A lysine on a target loop, met by a pair of light-chain aspartates in the starting antibody Fv, was the most distinctive residue of the site. The target was a mitochondrial-like medium-chain acyl-CoA ligase ACSF2 from Amphiura filiformis, possibly a single domain of it. All structures and outcomes were computed, not measured, with each effect inferred by comparing predicted interfaces.

Target: MMDQAGFLTIKGRKKANILKEGVNLIPAELESVLYKHSKVHAAMVVGLPDERVGEEICACIRVDKTASPTEDEIREFCRGKVHTLLIPKYILFLDEFPTTTTGKFSLMEVTRIAKEKFNVE

Starting design: VH: EVQLVQSGAEVKKPGESLKISCKGSGYTFTNYFISWVRQMPGKGLEWMGFIDPFDSKTNYAPSFQGQVTISADKSISTAYLQWSSLKASDTAMYYCARRKDPAYDTVLDSWGQGTLVTVSS VL: DIQMTQSPSSLSASVGDRVTITCRASQSIDDDLAWYQQKPGKAPKLLIYAADSLESGVPSRFSGSGSGTDFTLTISSLQPEDFATYYCQQDGEGSLTFGQGTKVEIK

Backbone model:
């Protein structure tokens, strides 16, 4: 059995899965692949509302502004390494992520920035 | 393998300066914060502060603000802890540690072996 | 700053015993709580993060529970290599704060 099918918890983050085309997708699977890219300095994968598929994949990536990758470089790097539905439709490059008071990157604020950038909701 | 290797033990007199080091290997150094943790003889663990090696931004615990300097040289994957004028009360074991996740939490999953600093007349 | 209070400060137990250590935060930290093990002369080792998530390579006899202000580390069947000092650590507010430690000794 896919034991406990549909029960997936991202350890240490308590972040919900992204529901795309009826499939529960795990952001951490894409994040772990992204961290292997030499130009990726941090990554947060968020879901953005989408009328057709429910949620779309947005990869929010910390980059050095003088050596930023292209979106195509990131998508090509991910192909064959994650579920096809996890290939990000949206890519947001930032040189600074908003942080909480403890220095954690703020998922809520990163999601807000992504929604504004891509005019979603 | 992720490794943090610290500089060797130090024996100093009050008033002397000191800079101890922590070299990271087996991972992308600039992607992970480095914390420093003090342990006085026979006592518990005290978090001193962290540095983001990507941009050298620091954050200090209130009791250590102005008492020490945390820095990094990302070109050699090394973080530092520095005193301008040591006191006998600075006698302790000093650990560096890497935060587990660059985006989501500040839990320390990899630790250096420690540097014993002894300050005595 | 959030204060972390561990209890007991020390305990004696026999191999095979079930051991429970508690940690209380001075205000809610949700599940932003980690547990570390430290043996004499060694660096601390991460056991549990996010209150109940087991770090890779840590034996399953270790478990964590709790949320908010009250947290528990449990060793279901104490082994000889488990005699050590255990620390909780919050990472939810301001600066990181450790509890004062719990020393687990062989009876």
């Amino acid at each position: 059995m896919m034991d406990q099918a549909g029960f997936l918890t991202i350890k240490g983050r308590k972040k919900a899965n992204i529901l795309k085309e009826g499939v529960n997708l795990i952001p951490a699977e894409l994040e772990s692949v992204l961290y292997k890219h030499s130009k990726v300095h941090a990554a947060m994968v968020v879901g953005l509302p989408d009328e057709r598929v429910g949620e779309e994949i947005c990869a929010c990536i910390r980059v050095d502004k003088t050596a930023s990758p292209t979106e195509d470089e990131i998508r090509e790097f991910c192909r064959g390494k994650v579920h096809t539905l996890l290939i990000p439709k949206y890519i947001l490059f930032l040189d600074e992520f908003p942080t909480t008071t403890t220095g954690k990157f703020s998922l809520m604020e990163v999601t807000r920035i992504a929604k504004e950038k891509f005019n979603v909701e | 393998e992720v490794q943090l290797v610290q500089s060797g033990a130090e024996v100093k007199k009050p008033g002397e300066s000191l800079k101890i080091s922590c070299k990271g290997s087996g991972y992308t150094f600039t992607n992970y914060f480095i914390s420093w943790v003090r342990q006085m003889p026979g006592k518990g663990l005290e978090w001193m502060g962290f540095i983001d090696p990507f941009d050298s931004k620091t954050n200090y615990a209130p009791s250590f603000q102005g008492q020490v300097t945390i820095s990094a040289d990302k070109s050699i994957s090394t973080a530092y802890l520095q005193w301008s004028s040591l006191k006998a009360s600075d006698t302790a074991m000093y650990y560096c540690a890497r935060r587990k996740d660059p985006a989501y939490d500040t839990v320390l999953d990899s630790w250096g072996q420690g540097t014993l600093v002894t300050v005595s007349s | 700053d959030i204060q972390m209070t561990q209890s007991p400060s020390s305990l004696s137990a026999s191999v095979g015993d079930r051991v429970t250590i508690t940690c209380r935060a001075s205000q809610s930290i949700d599940d932003d709580l980690a547990w570390y093990q430290q043996k004499p002369g060694k660096a601390p080792k991460l056991l549990i993060y996010a209150a109940d998530s087991l770090e890779s390579g840590v034996p399953s006899r270790f478990s964590g529970s709790g949320s908010g202000t009250d947290f528990t580390l449990t060793i279901s069947s104490l082994q000889p290599e488990d005699f050590a000092t255990y620390y909780c650590q919050q990472d939810g507010e301001g600066s990181l704060t450790f509890g004062q430690g719990t020393k687990v000794e062989i009876k």

Numbering is sequential along each chain. H: and L: mark the antibody's heavy and light chains, and unprefixed residues are the target's.

## Design 1

The substitutions were F to Y at position H:33, which grazed G103, and A to G at H:103, which lay against F105 and bonded to its backbone. The verdict was improved predicted binding, and both were carried forward. H:G103 kept the backbone bond, while H:Y33 hydrogen-bonded to the backbone of G103, plausibly through its new hydroxyl.

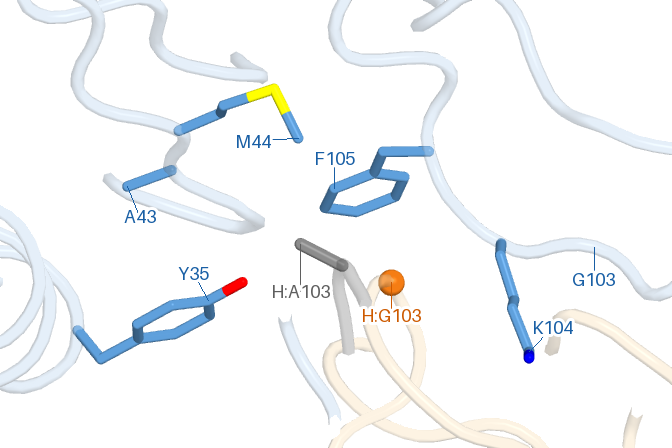
A to G at H:103 near M44 and F105, with the old side chain gray, the new one orange and target residues blue. Throughout, dashed lines are the polar contacts of just the one model drawn; some don't hold up in repeat predictions, and the text doesn't count them.

## Design 2

This design changed K to R at H:57, D to F at H:101, G to L at H:103 and D to Y at L:91. The old residues had bound E96, R13, the F105 backbone and K104, respectively. Predicted recognition of the target was much poorer than for the best design so far. No reliable pose emerged, possibly because the aspartates paired with R13 and K104 were both gone.

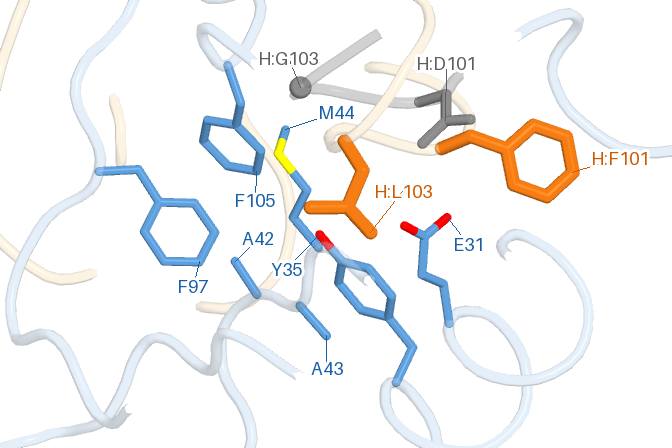
G to L at H:103 and D to F at H:101, with E31, Y35, M44 and F105.

## Design 3

The substitutions were D to S at H:55 (paired with R62 but near acidic E96), R to M at H:99 (bonded to the T102 backbone), G to L at H:103 (bonded to the F105 backbone) and G to N at L:92 (grazing T102). In predicted binding, this was an improvement, and it became the best design so far.

The pose shifted. H:L103 nestled among I10, E31, M44 and F105, and H:P102 took over the backbone bond to F105. The other new residues made only slight contact. Filling a largely nonpolar patch and easing repulsion from E96 may both have helped, though neither was isolated.

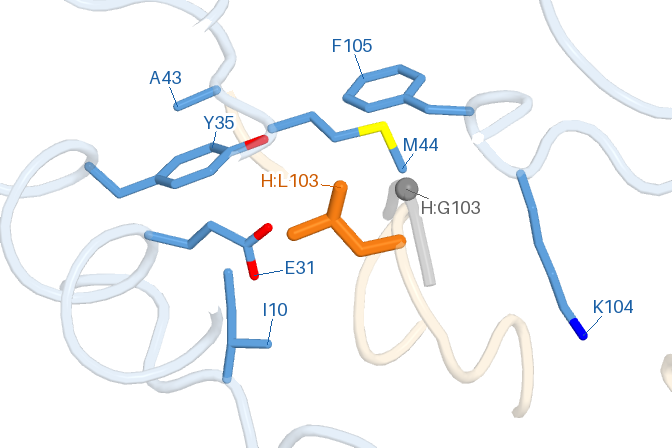
G to L at H:103, with I10, E31, M44 and F105.

## Design 4

Here L went to F at H:103 in that patch, D to T at H:105, D to F at L:32 and N to S at L:92. Both aspartates had paired with R13, L:D32 also with K104, and L:N92 had grazed T102. For predicted binding, the set was strongly detrimental. H:F103 reached F7 and Y35 in a shifted pose, and H:Y104 lost its hydrogen bonds to R13 and E31. Neutral side chains could not replace the salt bridges, a likely cost.

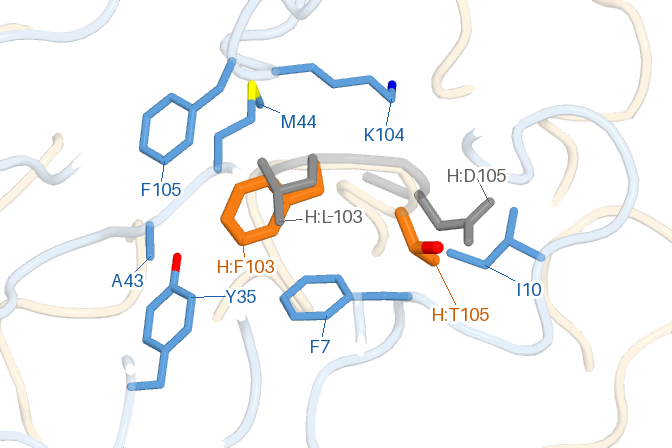
L to F at H:103 and D to T at H:105, with F7, Y35, M44 and F105.

## Design 5

The substitutions were F to Y at H:54, which rested on H41 and R62, and P to G at H:102, which rested on F105. With these, the binder was predicted to bind less tightly. H:Y54 bonded to the V63 backbone but left H41. H:G102 kept its backbone bond without the proline's packing, and H:Y33 lost its bond to G103. The new hydrogen bond apparently did not repay these losses.

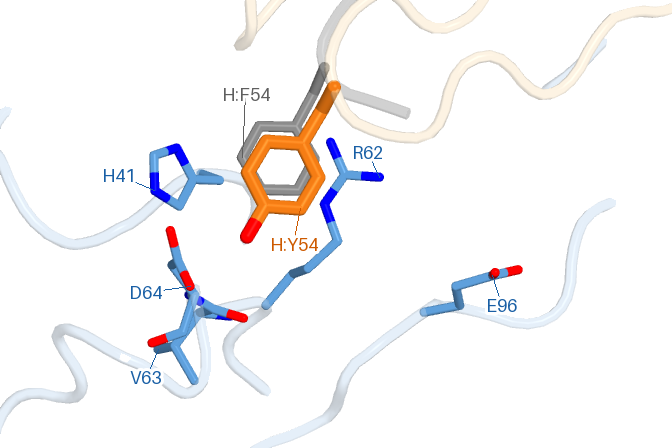
F to Y at H:54, with H41, R62 and V63.

## Design 6

This design changed P to H at H:102 (on F105), Y to I at H:104 (against I10, G12 and R13, and bonded to E31), D to N at H:105 (paired with R13) and G to K at L:94 (bonded to the T101 backbone). The verdict was sharply reduced predicted binding. The histidine preserved the F105 contacts, but the isoleucine lost I10 and E31, and the asparagine held no steady contact. Losing the tyrosine's reach and the aspartate's charge probably contributed.

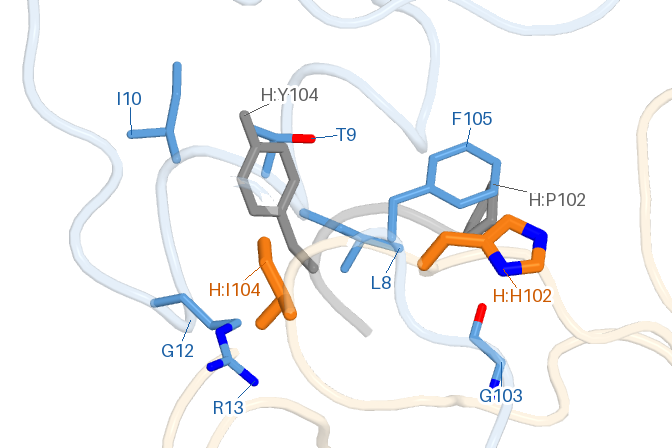
Y to I at H:104 and P to H at H:102, with I10, G12, R13 and F105.

## Design 7

P went to G at H:102 and L to G at H:103, where both had lain against F105. In this variant, predicted recognition was poorer. The glycines only skimmed the target, the pose moved, and L:D31 and L:D32 lost R13. The CDR-H3 loop probably became more flexible as well as losing nonpolar surface.

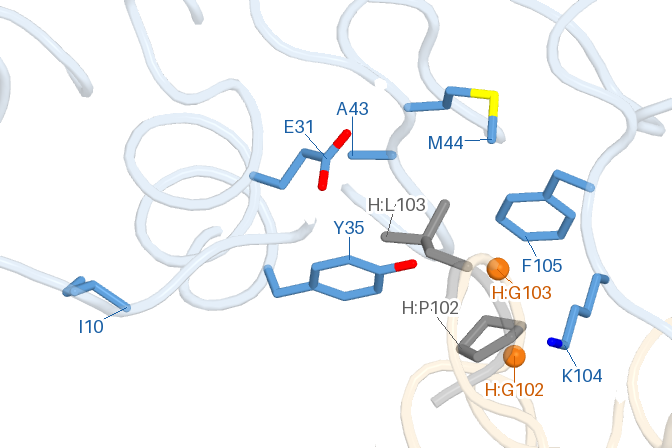
L to G at H:103 and P to G at H:102, with I10, M44 and F105.

## Design 8

L to F at H:103, in the nonpolar patch, accompanied T to V at H:28, Y to F at L:49 and N to D at L:92, which had lightly touched G6 and F7, K11, and T102, respectively. In predicted binding, this was a large step backward. H:F103 met M44, F97 and F105 but left I10 and E31, while the other new residues made no lasting contact. As in design 4, the pose shifted, suggesting that the ring fitted less well than leucine.

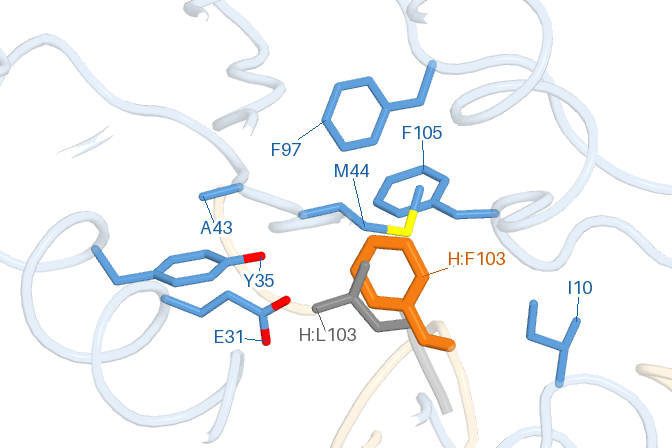
L to F at H:103, with M44, F97 and F105.

## Design 9

The substitutions were Y to F at H:33 (bonded to G103), D to S at H:52 (paired with R62), L to K at H:103 (in the patch) and E to L at L:93 (grazing T101 and T102). For predicted binding, they were highly detrimental. No dependable pose was found. Placing a charge among nonpolar residues while removing a salt bridge and a hydroxyl may explain this.

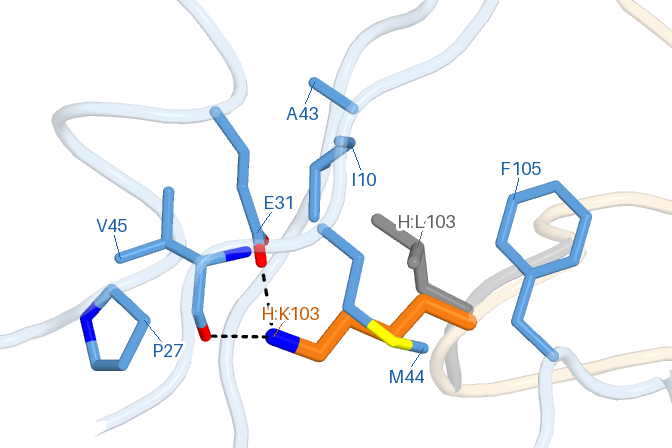
L to K at H:103, with I10, E31, M44 and F105.

## Design 10

This design changed Y to H at H:33 (bonded to G103), Y to T at H:104 (spanning I10, R13 and E31), E to V at L:93 (grazing T101 and T102) and G to Y at L:94 (bonded to T101). The binder was predicted to bind far less tightly. H:H33 and L:Y94 kept the existing hydrogen bonds, but H:T104 touched only R13, whose salt bridges to H:D105 and L:D31 disappeared. Threonine was probably too short to stand in for tyrosine.

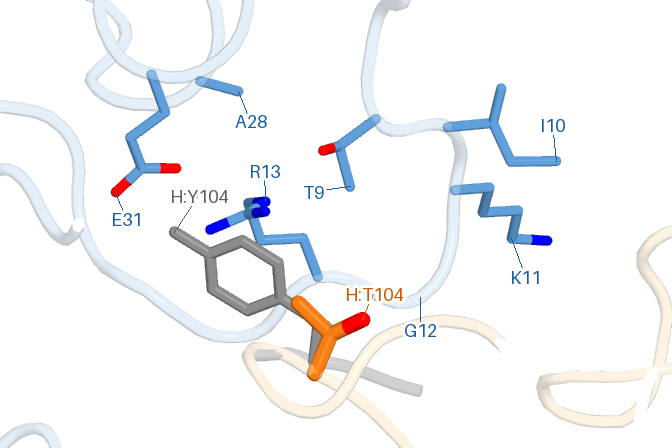
Y to T at H:104, with I10, G12, R13 and E31.

## Design 11

The substitutions were Y to V at H:32 (on L8), F to L at H:50 (on T102 and G103), D to N at L:31 (paired with R13) and E to N at L:93 (grazing T101 and T102). The verdict was greatly reduced predicted binding. The complex could not be placed with confidence, so the loss of aromatic surface and negative charge was only a possible cause.

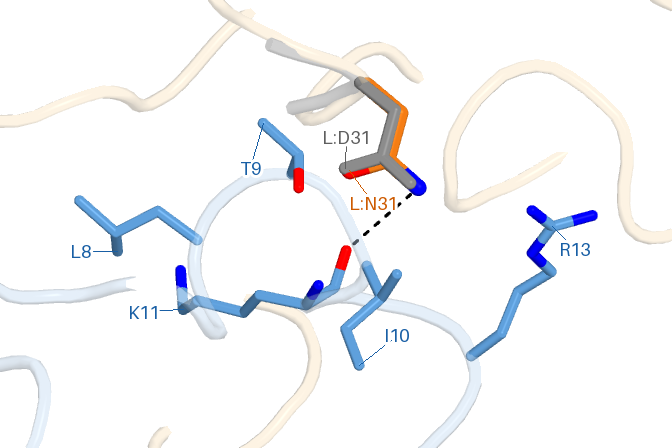
D to N at L:31, with I10, K11 and R13.

## Design 12

Here G went to L at H:26 (grazing G6), M to I at H:99 (grazing T102), P to V at H:102 (on F105) and G to V at L:94 (bonded to T101). Predicted recognition was much poorer. H:V102 retained the F105 contacts, H:L26 and H:I99 made no stable contact, and L:V94 traded the T101 bond for packing against T102. H:Y33 and H:F50 lost some packing on that loop, perhaps because the valine at L:94 crowded it.

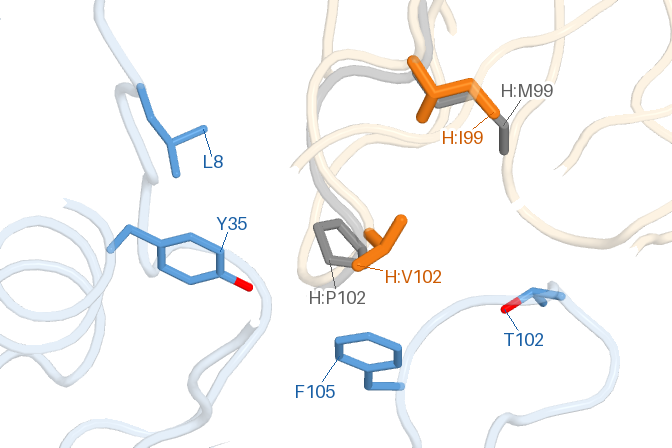
P to V at H:102 and M to I at H:99, with L8, T102 and F105.

## Design 13

This design changed Y to T at H:27 (grazing G6), Y to F at H:33 (bonded to G103), E to D at L:93 (grazing T101 and T102) and G to L at L:94 (bonded to T101). In predicted binding, it fell far behind the best design so far. L:D93 gained bonds to T101 and K104 in a shifted pose. However, H:F33 and L:L94 lost their predecessors' hydrogen bonds, and H:Y104 left G12 and R13, which may have outweighed the gains.

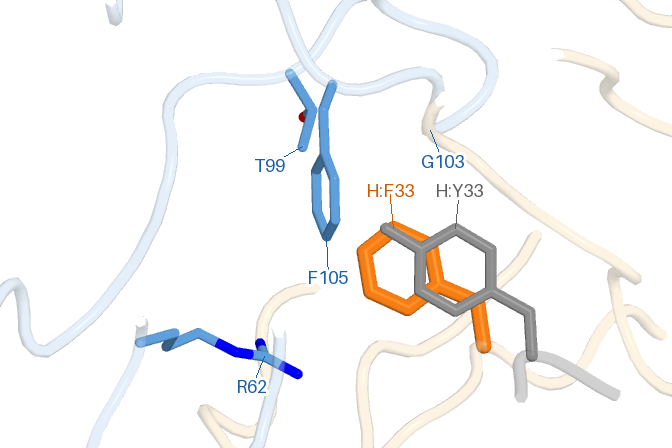
Y to F at H:33, with T99, G103 and F105.

## Design 14

The substitutions were P to G at H:102, which rested on F105, and N to G at L:92, which grazed T102. For predicted binding, the pair was strongly detrimental. H:G102 kept the backbone bond but lost the packing, and L:G92 stayed peripheral. These modest contact changes did not explain so large a drop.

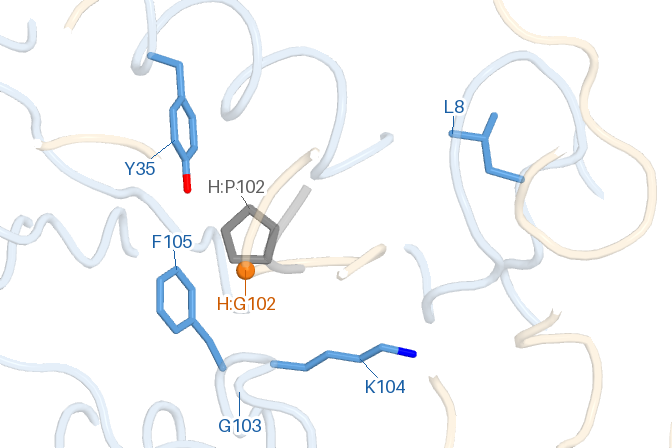
P to G at H:102, with G103, K104 and F105.

## What the predictions favored

Design 3 was the best overall. It was predicted to bind far better than the start, with a moderately confident interface. It carried F to Y at H:33, D to S at H:55, R to M at H:99, A to L at H:103 and G to N at L:92.

Final design: VH: EVQLVQSGAEVKKPGESLKISCKGSGYTFTNYYISWVRQMPGKGLEWMGFIDPFSSKTNYAPSFQGQVTISADKSISTAYLQWSSLKASDTAMYYCARMKDPLYDTVLDSWGQGTLVTVSS VL: DIQMTQSPSSLSASVGDRVTITCRASQSIDDDLAWYQQKPGKAPKLLIYAADSLESGVPSRFSGSGSGTDFTLTISSLQPEDFATYYCQQDNEGSLTFGQGTKVEIK

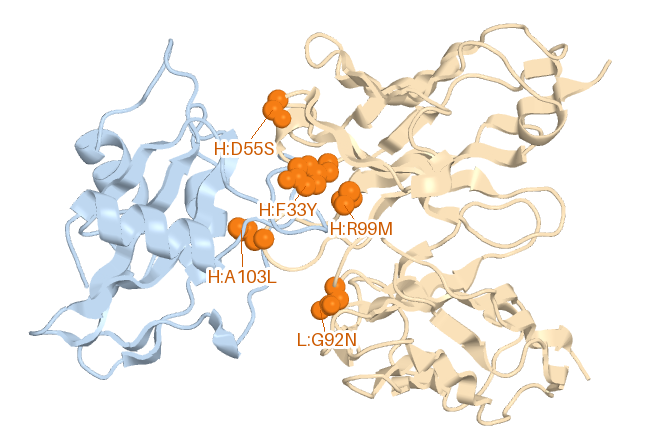
The final complex, with the target pale blue, the binder pale orange and side chains that differ from the start as orange spheres.

No substitution was tested alone, so these preferences are inferences. The predictions favored a CDR-H3 with proline at H:102 against F105, leucine at H:103 among I10, M44 and F105, and tyrosine at H:104 reaching from R13 to E31. Around it, they favored tyrosine at H:33 for the G103 backbone, aromatic rings at H:32, H:50 and H:54, and glycine at L:94 beside T101. Aspartates suited the basic residues: H:105, L:31 and L:32 for R13, L:32 and L:91 for K104, and H:52 for R62.

The predictions disfavored designs that neutralized those aspartates, shortened H:104, enlarged L:94, replaced H:P102, or exchanged H:L103 for phenylalanine, lysine or glycine.